# Antibody Design Against an HsdR N-Terminal Domain

The most distinctive feature of this site was a phenylalanine on the surface of a strand, a greasy aromatic ring among mostly polar neighbours. The target was the N-terminal domain of an HsdR protein from *Ornithobacterium rhinotracheale*. HsdR is the subunit that cuts DNA in type I restriction enzymes.

Target sequence: MLTPEEWVRQHVLQFLVRSLNYRPESIGTEIPVKINGLPQRADCIVYQKAQPFILCECKKPEVKITQKTMNQILRYNQEICAPWIYLTNGIQHIVAQWHDGEIQFQPFLPENSI

The binder was an antibody Fv, numbered sequentially along each chain.

Starting sequence: VH: QVQLQQSGPELVKPGASVKISCKASGYTFTSNLMNWVKQRPGQGLEWIGRINPKKGRTNYSEKFKGKATLTADKSSSTAYMHLSSLTSVDSAVYFCARTGGDDDPDLYLGYWGQGTSVTVSS VL: DILLTQSPAILSVSPGERVSLSCRASQSVNFQLHWYQQRTNGSPRPLIKYADELESGIPSRFSGSGSGTDFTLNINSVESEDIADYFCQQSYNLPYTFGAGTKLELK

Folding the sequences together gives this model.
């Protein structure tokens, strides 16, 4: 049985592949990162030209997306440095561009242009 | 605990320049963005720009490019705004405003200075 | 630039009444919408952050709601100290922008 969070994650992966045309082989899941020296895992990273391109974080639908949940993905991205971040609980969707610790919110993720 | 102390009122002639200071205390100066906001009498608020004191990076509203220059001095925990070529439309109260979170980057304007009145008169 | 339109421009109410102040954005700002109070000769004071989060030290009679383009600041039971101007501000895109404000006054 899929947990609610896993259900959201599977829909995000399907969306990235089928709607935005990213290749499955360019998507890594459960990627190790270190936060303050402690090992953590990023839910999903889309790679482009062998570099992180989109960092995705999935929450279960019952978890409201707030600034605290935004801060978690921002901490992960200090290590990953993907130019795009995507945070979702399946109902709320937050997309932003990231550059050197600063973000710019956007309405949509970019489609695969490669 | 967090305090933003701005420099005092300025009365200046058209064409002059002014430099407003905003001294920060009660937190680590480089941990938050510093914003500047203009308020003309009886009018709303206009965002001028912001500076990242740690990196020196600035962002300006297009309306204020060439008018305002933002700097920060880490050693004195003081942000500055320089306004050039003053005219009557520059007469306003100017606020510095720090972003709200202590440890994480919040974008709302959580702490405001007392304001600095600038009056441009002939 | 994202335009924030506040209505009404002036709101006259009796003490104890519930009031609702509107802020509409020209495009979606998600939850990146904040409310400030400014009393005469004072600096803006944050009230509500991120559409609906009450700032520390703000009385519980204040609340916020909305997302996307339509936002509301509510004061459940207006008190005399609530006489002020109220501004919304978006932090979704640079340049940050403010609404023109709603002036709250007592009848």
């Amino acid at each position: 049985m899929l947990t609610p969070e896993e259900w959201v994650r599977q829909h995000v992966l399907q969306f990235l592949v089928r709607s935005l045309n990213y290749r499955p082989e360019s998507i890594g899941t459960e990627i190790p990162v270190k936060i303050n020296g402690l090992p953590q895992r990023a839910d999903c990273i889309v790679y482009q030209k062998a570099q992180p391109f989109i960092l995705c974080e999935c929450k279960k639908p019952e978890v409201k997306i707030t600034q605290k949940t935004m801060n978690q993905i921002l901490r992960y991205n200090q290590e990953i440095c993907a130019p795009w971040i995507y945070l979702t609980n399946g109902i709320q969707h937050i997309v932003a561009q990231w550059h050197d610790g600063e973000i710019q919110f956007q309405p949509f993720l970019p489609e695969n242009s490669i | 605990q967090v305090q933003l102390q701005q420099s005092g009122p300025e009365l200046v002639k058209p064409g002059a320049s002014v430099k407003i200071s905003c001294k920060a205390s009660g937190y680590t100066f480089t941990s938050n963005l510093m914003n500047w906001v203009k308020q003309r009498p009886g009018q709303g608020l206009e965002w001028i720009g912001r500076i990242n004191p740690k990196k020196g990076r600035t962002n300006y509203s297009e309306k204020f490019k060439g008018k305002a220059t933002l700097t920060a001095d880490k050693s004195s925990s003081t942000a500055y705004m320089h306004l050039s070529s003053l005219t009557s439309v520059d007469s306003a109260v100017y606020f510095c405003a720090r972003t709200g979170g202590d440890d994480d980057p919040d974008l709302y304007l959580g702490y405001w200075g007392q304001g600095t009145s600038v009056t441009v008169s002939s | 630039d994202i335009l924030l339109t506040q209505s009404p421009a002036i709101l006259s109410v009796s003490p104890g009444e519930r009031v609702s102040l509107s802020c509409r954005a020209s495009q979606s700002v998600n939850f990146q919408l904040h409310w400030y109070q400014q009393r005469t000769n004072g600096s803006p004071r944050p009230l509500i952050k991120y559409a609906d989060e009450l700032e520390s030290g703000i009385p519980s009679r204040f609340s916020g709601s909305g997302s996307g383009t339509d936002f509301t600041l509510n004061i459940n039971s207006v008190e005399s100290e609530d006489i002020a101007d109220y501004f919304c501000q978006q932090s979704y895109n640079l340049p940050y922008t403010f609404g023109a404000g709603t002036k709250l006054e007592l009848k």

That phenylalanine was target Phe105. Light Gln32 and Tyr92 packed against it. On one side lay an acidic patch, where heavy Arg50 and Arg57 paired with target Glu102 and heavy Lys55 paired with Asp100. On the other, a helix offered Asn71, Leu74 and Arg75 to heavy Asp104 and Pro105. Light Phe31 covered Ile65, Thr66 and Ile94, while light Asp52 paired with Lys64.

Every structure, and every change in binding, was computed rather than measured. Each candidate was compared with the working design of the moment.

## Heavy p.Arg50Gln with heavy p.Arg57Met

Predicted affinity fell sharply for this CDR-H2 pair, and the working design stayed as it was. Both arginines had formed salt bridges with target Glu102, and Arg57 had also packed on His99. The candidate's own pose was too uncertain to read new contacts from. A likely reason is charge: neither glutamine nor methionine can offer Glu102 a positive partner.

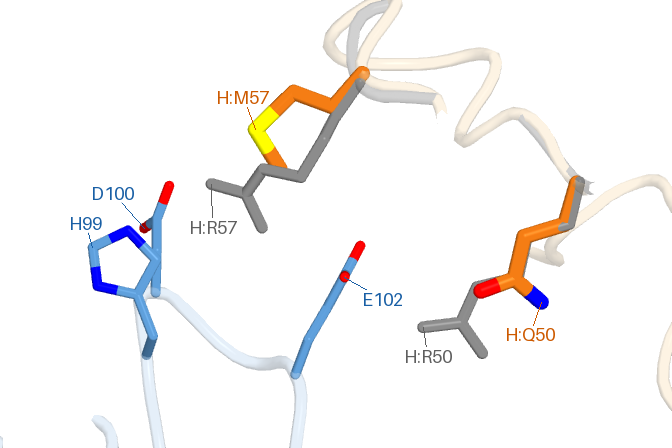
Heavy p.Arg50Gln and p.Arg57Met laid onto the earlier pose, with the old side chains gray, the new ones orange, and target His99, Asp100 and Glu102 blue. Dashes in these pictures mark polar contacts in a single prediction; the text goes by what most predictions agree on, which may be fewer bonds.

## Heavy p.Asp104Ser with heavy p.Leu107Phe

These two CDR-H3 replacements left predicted affinity about level, and neither was carried forward. Asp104 had hydrogen-bonded to and packed on target Asn71, and had paired with Arg75. Ser104 kept only the hydrogen bond. Residue 107, previously at the edge of Phe105, now packed on Ile103 as phenylalanine. The new hydrophobic contact may have offset the lost charge pair.

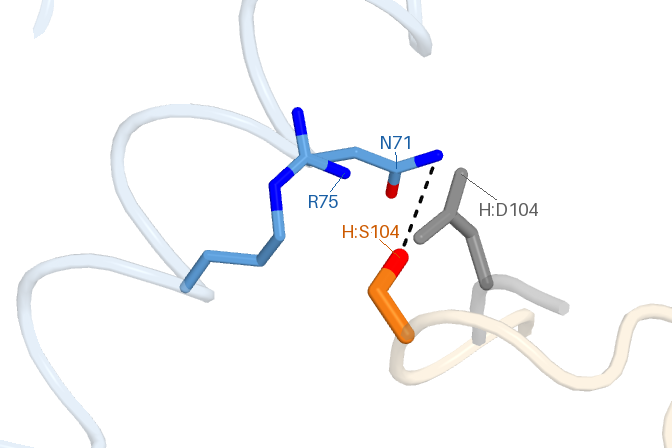
Heavy p.Asp104Ser beside target Asn71 and Arg75.

## Heavy p.Asp104Arg with light p.Phe31Val and light p.Leu94Ile

With this trio, predicted affinity dropped by a large margin, so the working design was kept. Asp104 had paired with target Arg75, light Phe31 in CDR-L1 had packed on Ile65, Thr66 and Ile94, and light Leu94 in CDR-L3 had made no steady contact. No reliable pose emerged for the candidate. Placing a positive arginine near the positive Arg75 may have hurt, though the three effects cannot be separated.

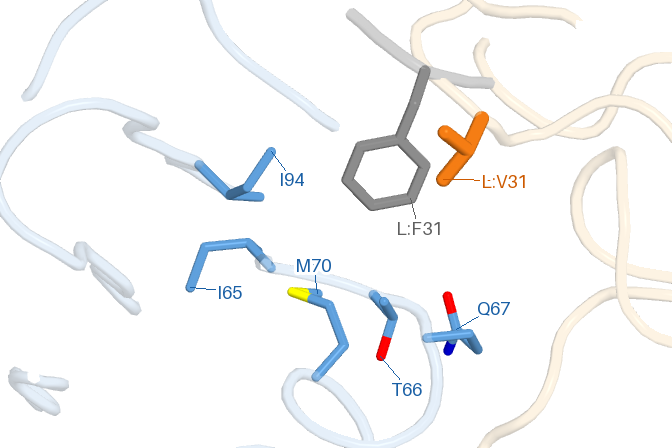
Light p.Phe31Val beside target Ile65, Thr66, Gln67, Met70 and Ile94.

## Heavy p.Leu33Tyr with heavy p.Arg50Leu and light p.Ser91Thr

Again predicted affinity fell heavily, and nothing was carried forward. Arg50 had held its salt bridge to target Glu102. Heavy Leu33 in CDR-H1 and light Ser91 in CDR-L3 had made only marginal contact, with Glu102 and Phe105 respectively. The new contacts could not be read with confidence. Leucine has no charge to answer Glu102, which probably contributed.

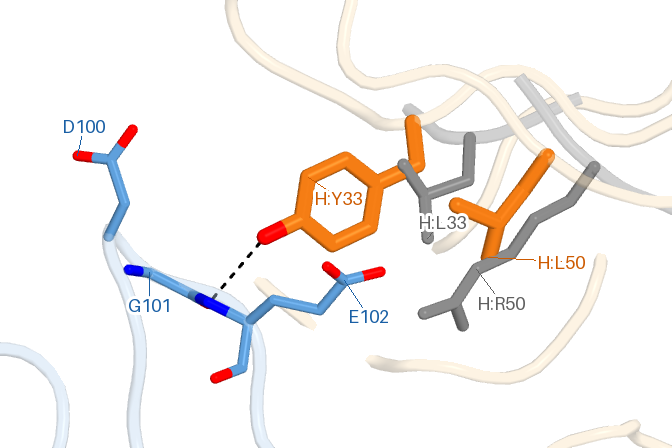
Heavy p.Leu33Tyr and p.Arg50Leu beside target Asp100, Gly101 and Glu102.

## Light p.Tyr92Val with light p.Asn93Phe

This CDR-L3 candidate suffered a large fall in predicted affinity, and the working design stood. Tyr92 had packed on target Phe105, while Asn93 had only grazed Gln104 and Phe105. The candidate's placement was not dependable. Valine lacks the aromatic ring that had faced Phe105, a plausible cause, but the pairing leaves the share of p.Asn93Phe unknown.

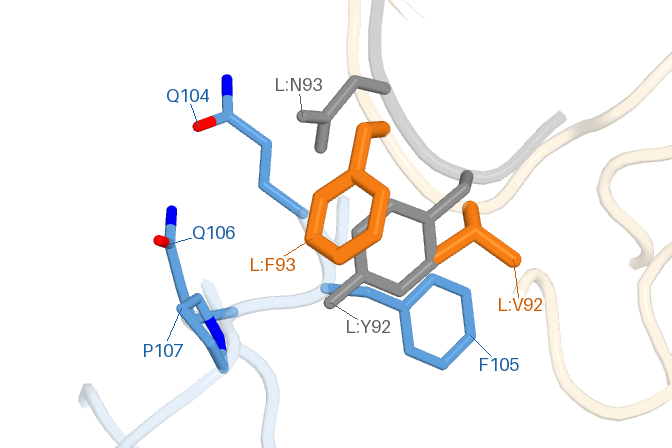
Light p.Tyr92Val and p.Asn93Phe beside target Gln104, Phe105, Gln106 and Pro107.

## Heavy p.Asp104Ser with light p.Gln32Phe

Predicted affinity was essentially unchanged, and the working design did not move. Light Phe32 in CDR-L1 kept the packing on target Phe105 and added Ile94, and heavy Leu107 also settled on Phe105. Against that, Ser104 was left with only slight contact at Gly101, and the salt bridges from heavy Arg50 to Glu102 and heavy Lys55 to Asp100 disappeared. Hydrophobic gains and lost charge pairs may have cancelled out.

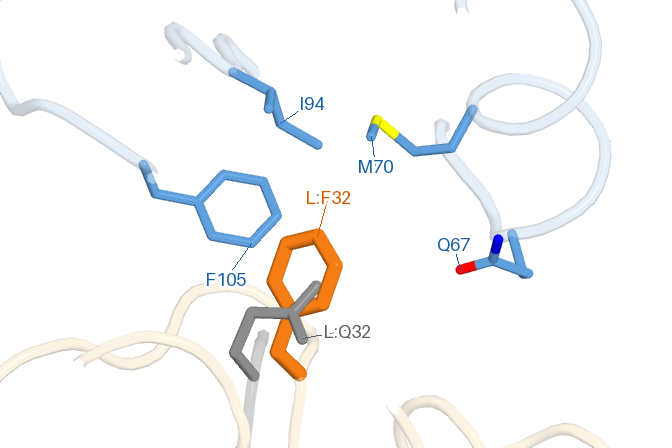
Light p.Gln32Phe beside target Gln67, Met70, Ile94 and Phe105.

## Light p.Tyr50Gln with light p.Asp52Trp

Predicted affinity fell, though less drastically than in the worst cases, and both CDR-L2 replacements were dropped. Gln50 still packed on target Gln67, as Tyr50 had. Trp52 lay against Lys64 and Thr66, but the salt bridge from Asp52 to Lys64 was gone. Elsewhere heavy Asp106 gained packing on Gln67, and heavy Lys55 lost its pairing with Asp100. The likeliest reason is that tryptophan cannot neutralize a lysine as aspartate does.

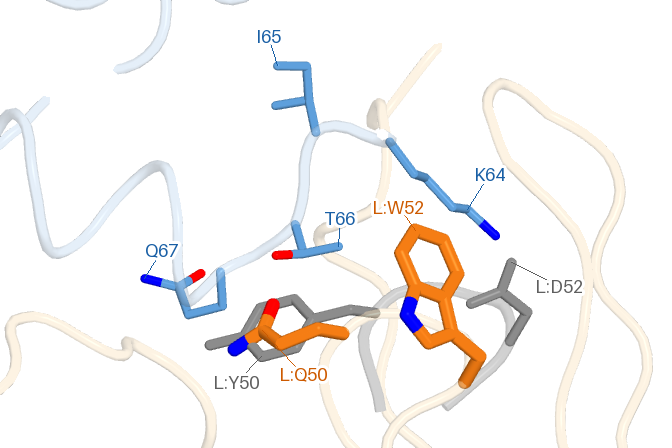
Light p.Tyr50Gln and p.Asp52Trp beside target Lys64, Ile65, Thr66 and Gln67.

## Heavy p.Leu107Ile with light p.Tyr92His

Here too predicted affinity fell, and the working design was retained. On local contacts alone this is surprising: heavy Ile107 packed on target Ile103 and Phe105, where Leu107 had made only marginal contact, and light His92 stayed against Phe105. The visible loss was the salt bridge between heavy Lys55 and Asp100, which may account for some of the drop.

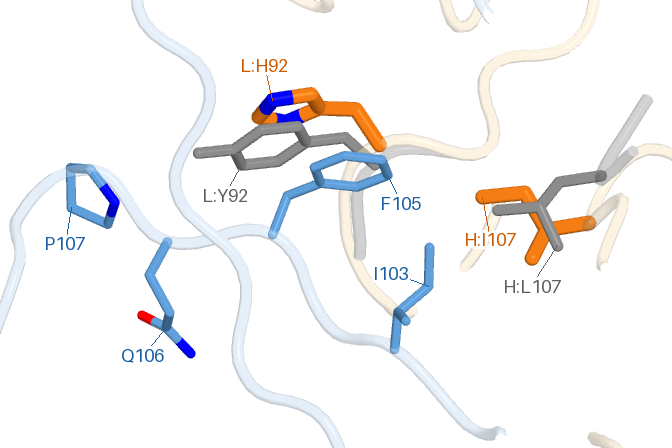
Heavy p.Leu107Ile and light p.Tyr92His beside target Ile103, Phe105, Gln106 and Pro107.

## Heavy p.Arg57His with light p.Tyr92Pro

Predicted affinity plunged, and neither replacement was kept. Arg57 had packed on target His99 and Glu102 and formed a salt bridge with the latter; Tyr92 had packed on Phe105. The model settled on no trustworthy pose. Histidine is usually a weaker positive partner than arginine, which may explain part of the loss.

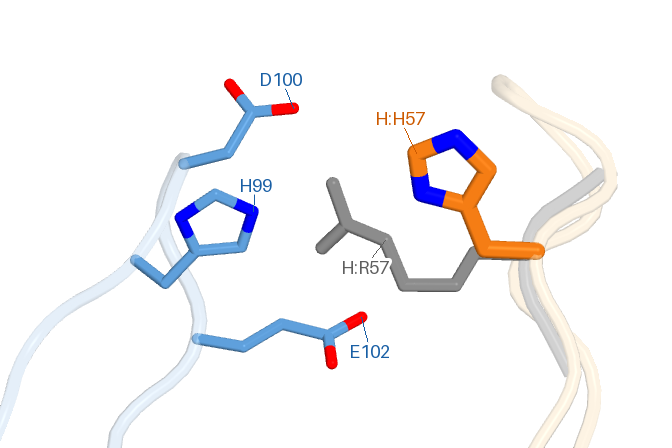
Heavy p.Arg57His laid onto the earlier pose, beside target His99, Asp100 and Glu102.

## Light p.Gln32Tyr with light p.Asn93Tyr

Predicted affinity rose by a large margin, and both replacements entered the working design. Gln32 had packed only on target Phe105; Tyr32 kept that contact, packed on Gln67 and hydrogen-bonded to it. Tyr93 packed on Phe105, which Asn93 had scarcely reached, and heavy Leu107 joined them. The salt bridge from heavy Arg50 to Glu102 was lost. Added aromatic surface around Phe105 probably helped, but the two tyrosines were not tested apart.

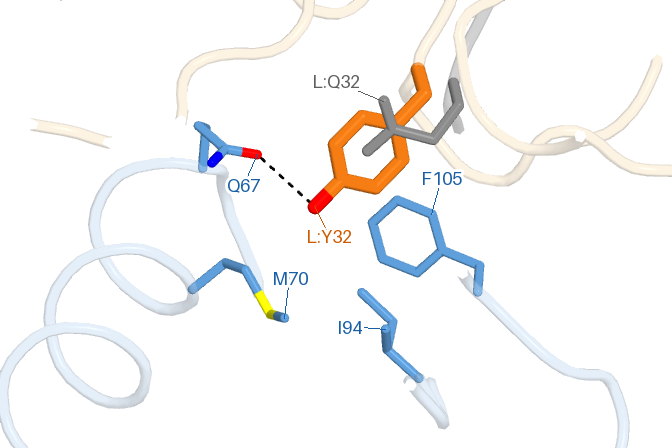
Light p.Gln32Tyr beside target Gln67, Met70, Ile94 and Phe105.

## Heavy p.Leu107Phe with light p.Tyr92Ile and light p.Tyr96Arg

Measured against the new working design, predicted affinity fell, and all three replacements were discarded. Heavy Phe107 held target Phe105 and added Gln67 and Ile103. Light Ile92 still packed on Phe105, and residue 96 in CDR-L3 had no steady contact before or after. The contacts do not explain this decline.

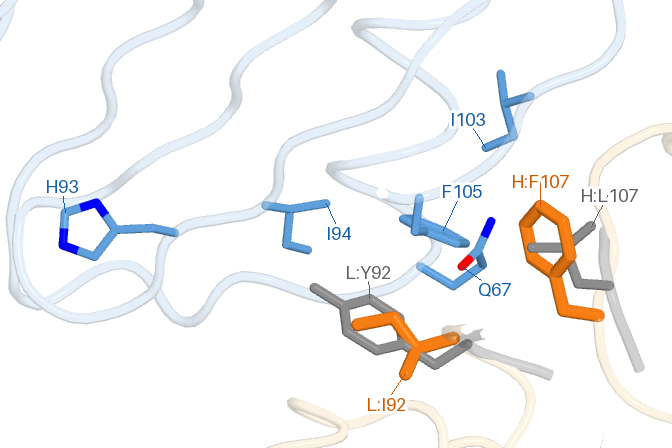
Heavy p.Leu107Phe and light p.Tyr92Ile beside target Gln67, His93, Ile94, Ile103 and Phe105.

## Heavy p.Asp104Gly with heavy p.Pro105Phe and light p.Tyr32Phe

Predicted affinity rose, and all three replacements were carried forward. Asp104 had touched and hydrogen-bonded to target Asn71; Gly104 made no steady contact. Heavy Phe105, by contrast, spread over Asn71, Leu74, Arg75 and Gln78, where Pro105 had packed on Leu74 alone. Light Phe32 gave up Gln67 for Ile94 while staying on target Phe105, which heavy Leu107 no longer packed against. The larger heavy Phe105 side chain is a reasonable, though unisolated, source of the gain.

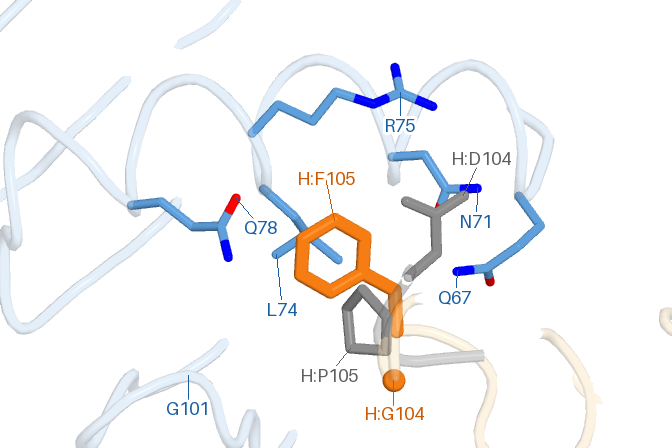
Heavy p.Asp104Gly and p.Pro105Phe beside target Gln67, Asn71, Leu74, Arg75, Gln78 and Gly101.

## Light p.Phe32Tyr with light p.Tyr93Trp

Another rise in predicted affinity followed, and both replacements joined the working design. Tyr32 recovered its hydrogen bond to target Gln67 and packed there and on Phe105, giving up Ile94. Residue 93 shifted from Phe105 and Gln106 to Gln106 and Pro107. Heavy Arg50 regained its salt bridge with Glu102, and heavy Leu107 its packing on Phe105. Tyrosine's ability to combine a ring with a polar group may suit this spot, but credit remains shared.

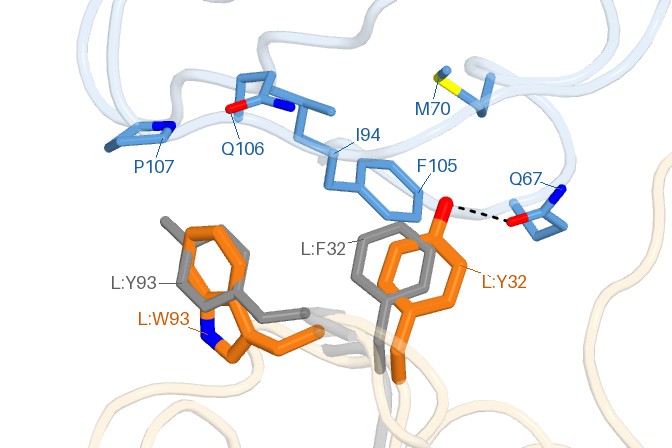
Light p.Phe32Tyr and p.Tyr93Trp beside target Gln67, Met70, Ile94, Phe105, Gln106 and Pro107.

## Light p.Ser91Tyr with light p.Tyr92Ile

Predicted affinity fell, and the working design was left alone. Tyr91 made no more than the marginal contact of Ser91 with target Phe105, and Ile92 still packed there. Light Trp93 gained packing on Phe105. However, heavy Lys55 lost its salt bridge with Asp100, heavy Arg57 its packing on Glu102, and heavy Phe105 its packing on Asn71. Those scattered losses may outweigh the one gain.

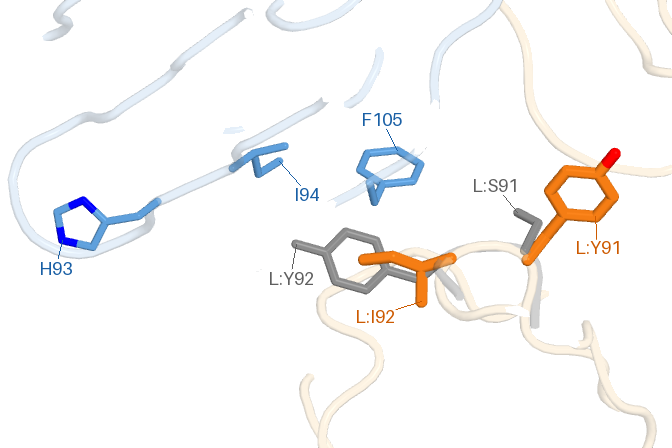
Light p.Ser91Tyr and p.Tyr92Ile beside target His93, Ile94 and Phe105.

## The final design

The overall best was the working design that carried heavy Gly104 and Phe105 with light Tyr32 and Trp93. Its predicted affinity was far above that of the start.

Final sequence: VH: QVQLQQSGPELVKPGASVKISCKASGYTFTSNLMNWVKQRPGQGLEWIGRINPKKGRTNYSEKFKGKATLTADKSSSTAYMHLSSLTSVDSAVYFCARTGGDDGFDLYLGYWGQGTSVTVSS VL: DILLTQSPAILSVSPGERVSLSCRASQSVNFYLHWYQQRTNGSPRPLIKYADELESGIPSRFSGSGSGTDFTLNINSVESEDIADYFCQQSYWLPYTFGAGTKLELK

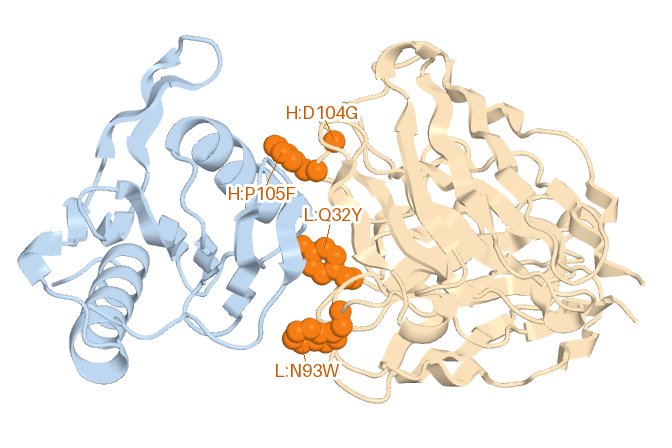
The whole final complex, with the target pale blue, the binder pale orange, and the side chains that differ from the start shown as orange spheres.

## What this target wants from a binder

The predictions favored aromatic side chains around target Phe105. At light 32, tyrosine appeared in both large and plain gains, and it could also hydrogen-bond to Gln67; phenylalanine was tolerated. Light 92 was best left as tyrosine: valine, histidine, proline and isoleucine all came with losses, although always alongside other replacements. At light 93, tyrosine and then tryptophan accompanied gains, whereas phenylalanine was seen only in a poor pairing with p.Tyr92Val.

The acidic patch favored positive charge. Replacing heavy Arg50 or Arg57 always coincided with a large predicted loss, so both are worth keeping, even though one improved candidate lacked the Arg50 salt bridge. Heavy Lys55 was never replaced, but its pairing with Asp100 was missing from several weaker candidates. Light Asp52 likewise suited Lys64, and swapping it for tryptophan is best avoided.

Along the helix, a broad aromatic at heavy 105 looked favorable. Heavy 104 needed no acid, since serine and glycine were both tolerated, but arginine there, near Arg75, looked risky. Heavy 107 was best left as leucine, as neither phenylalanine nor isoleucine brought a gain. Because nearly every lesson comes from combined replacements, single changes would be the clearest next test.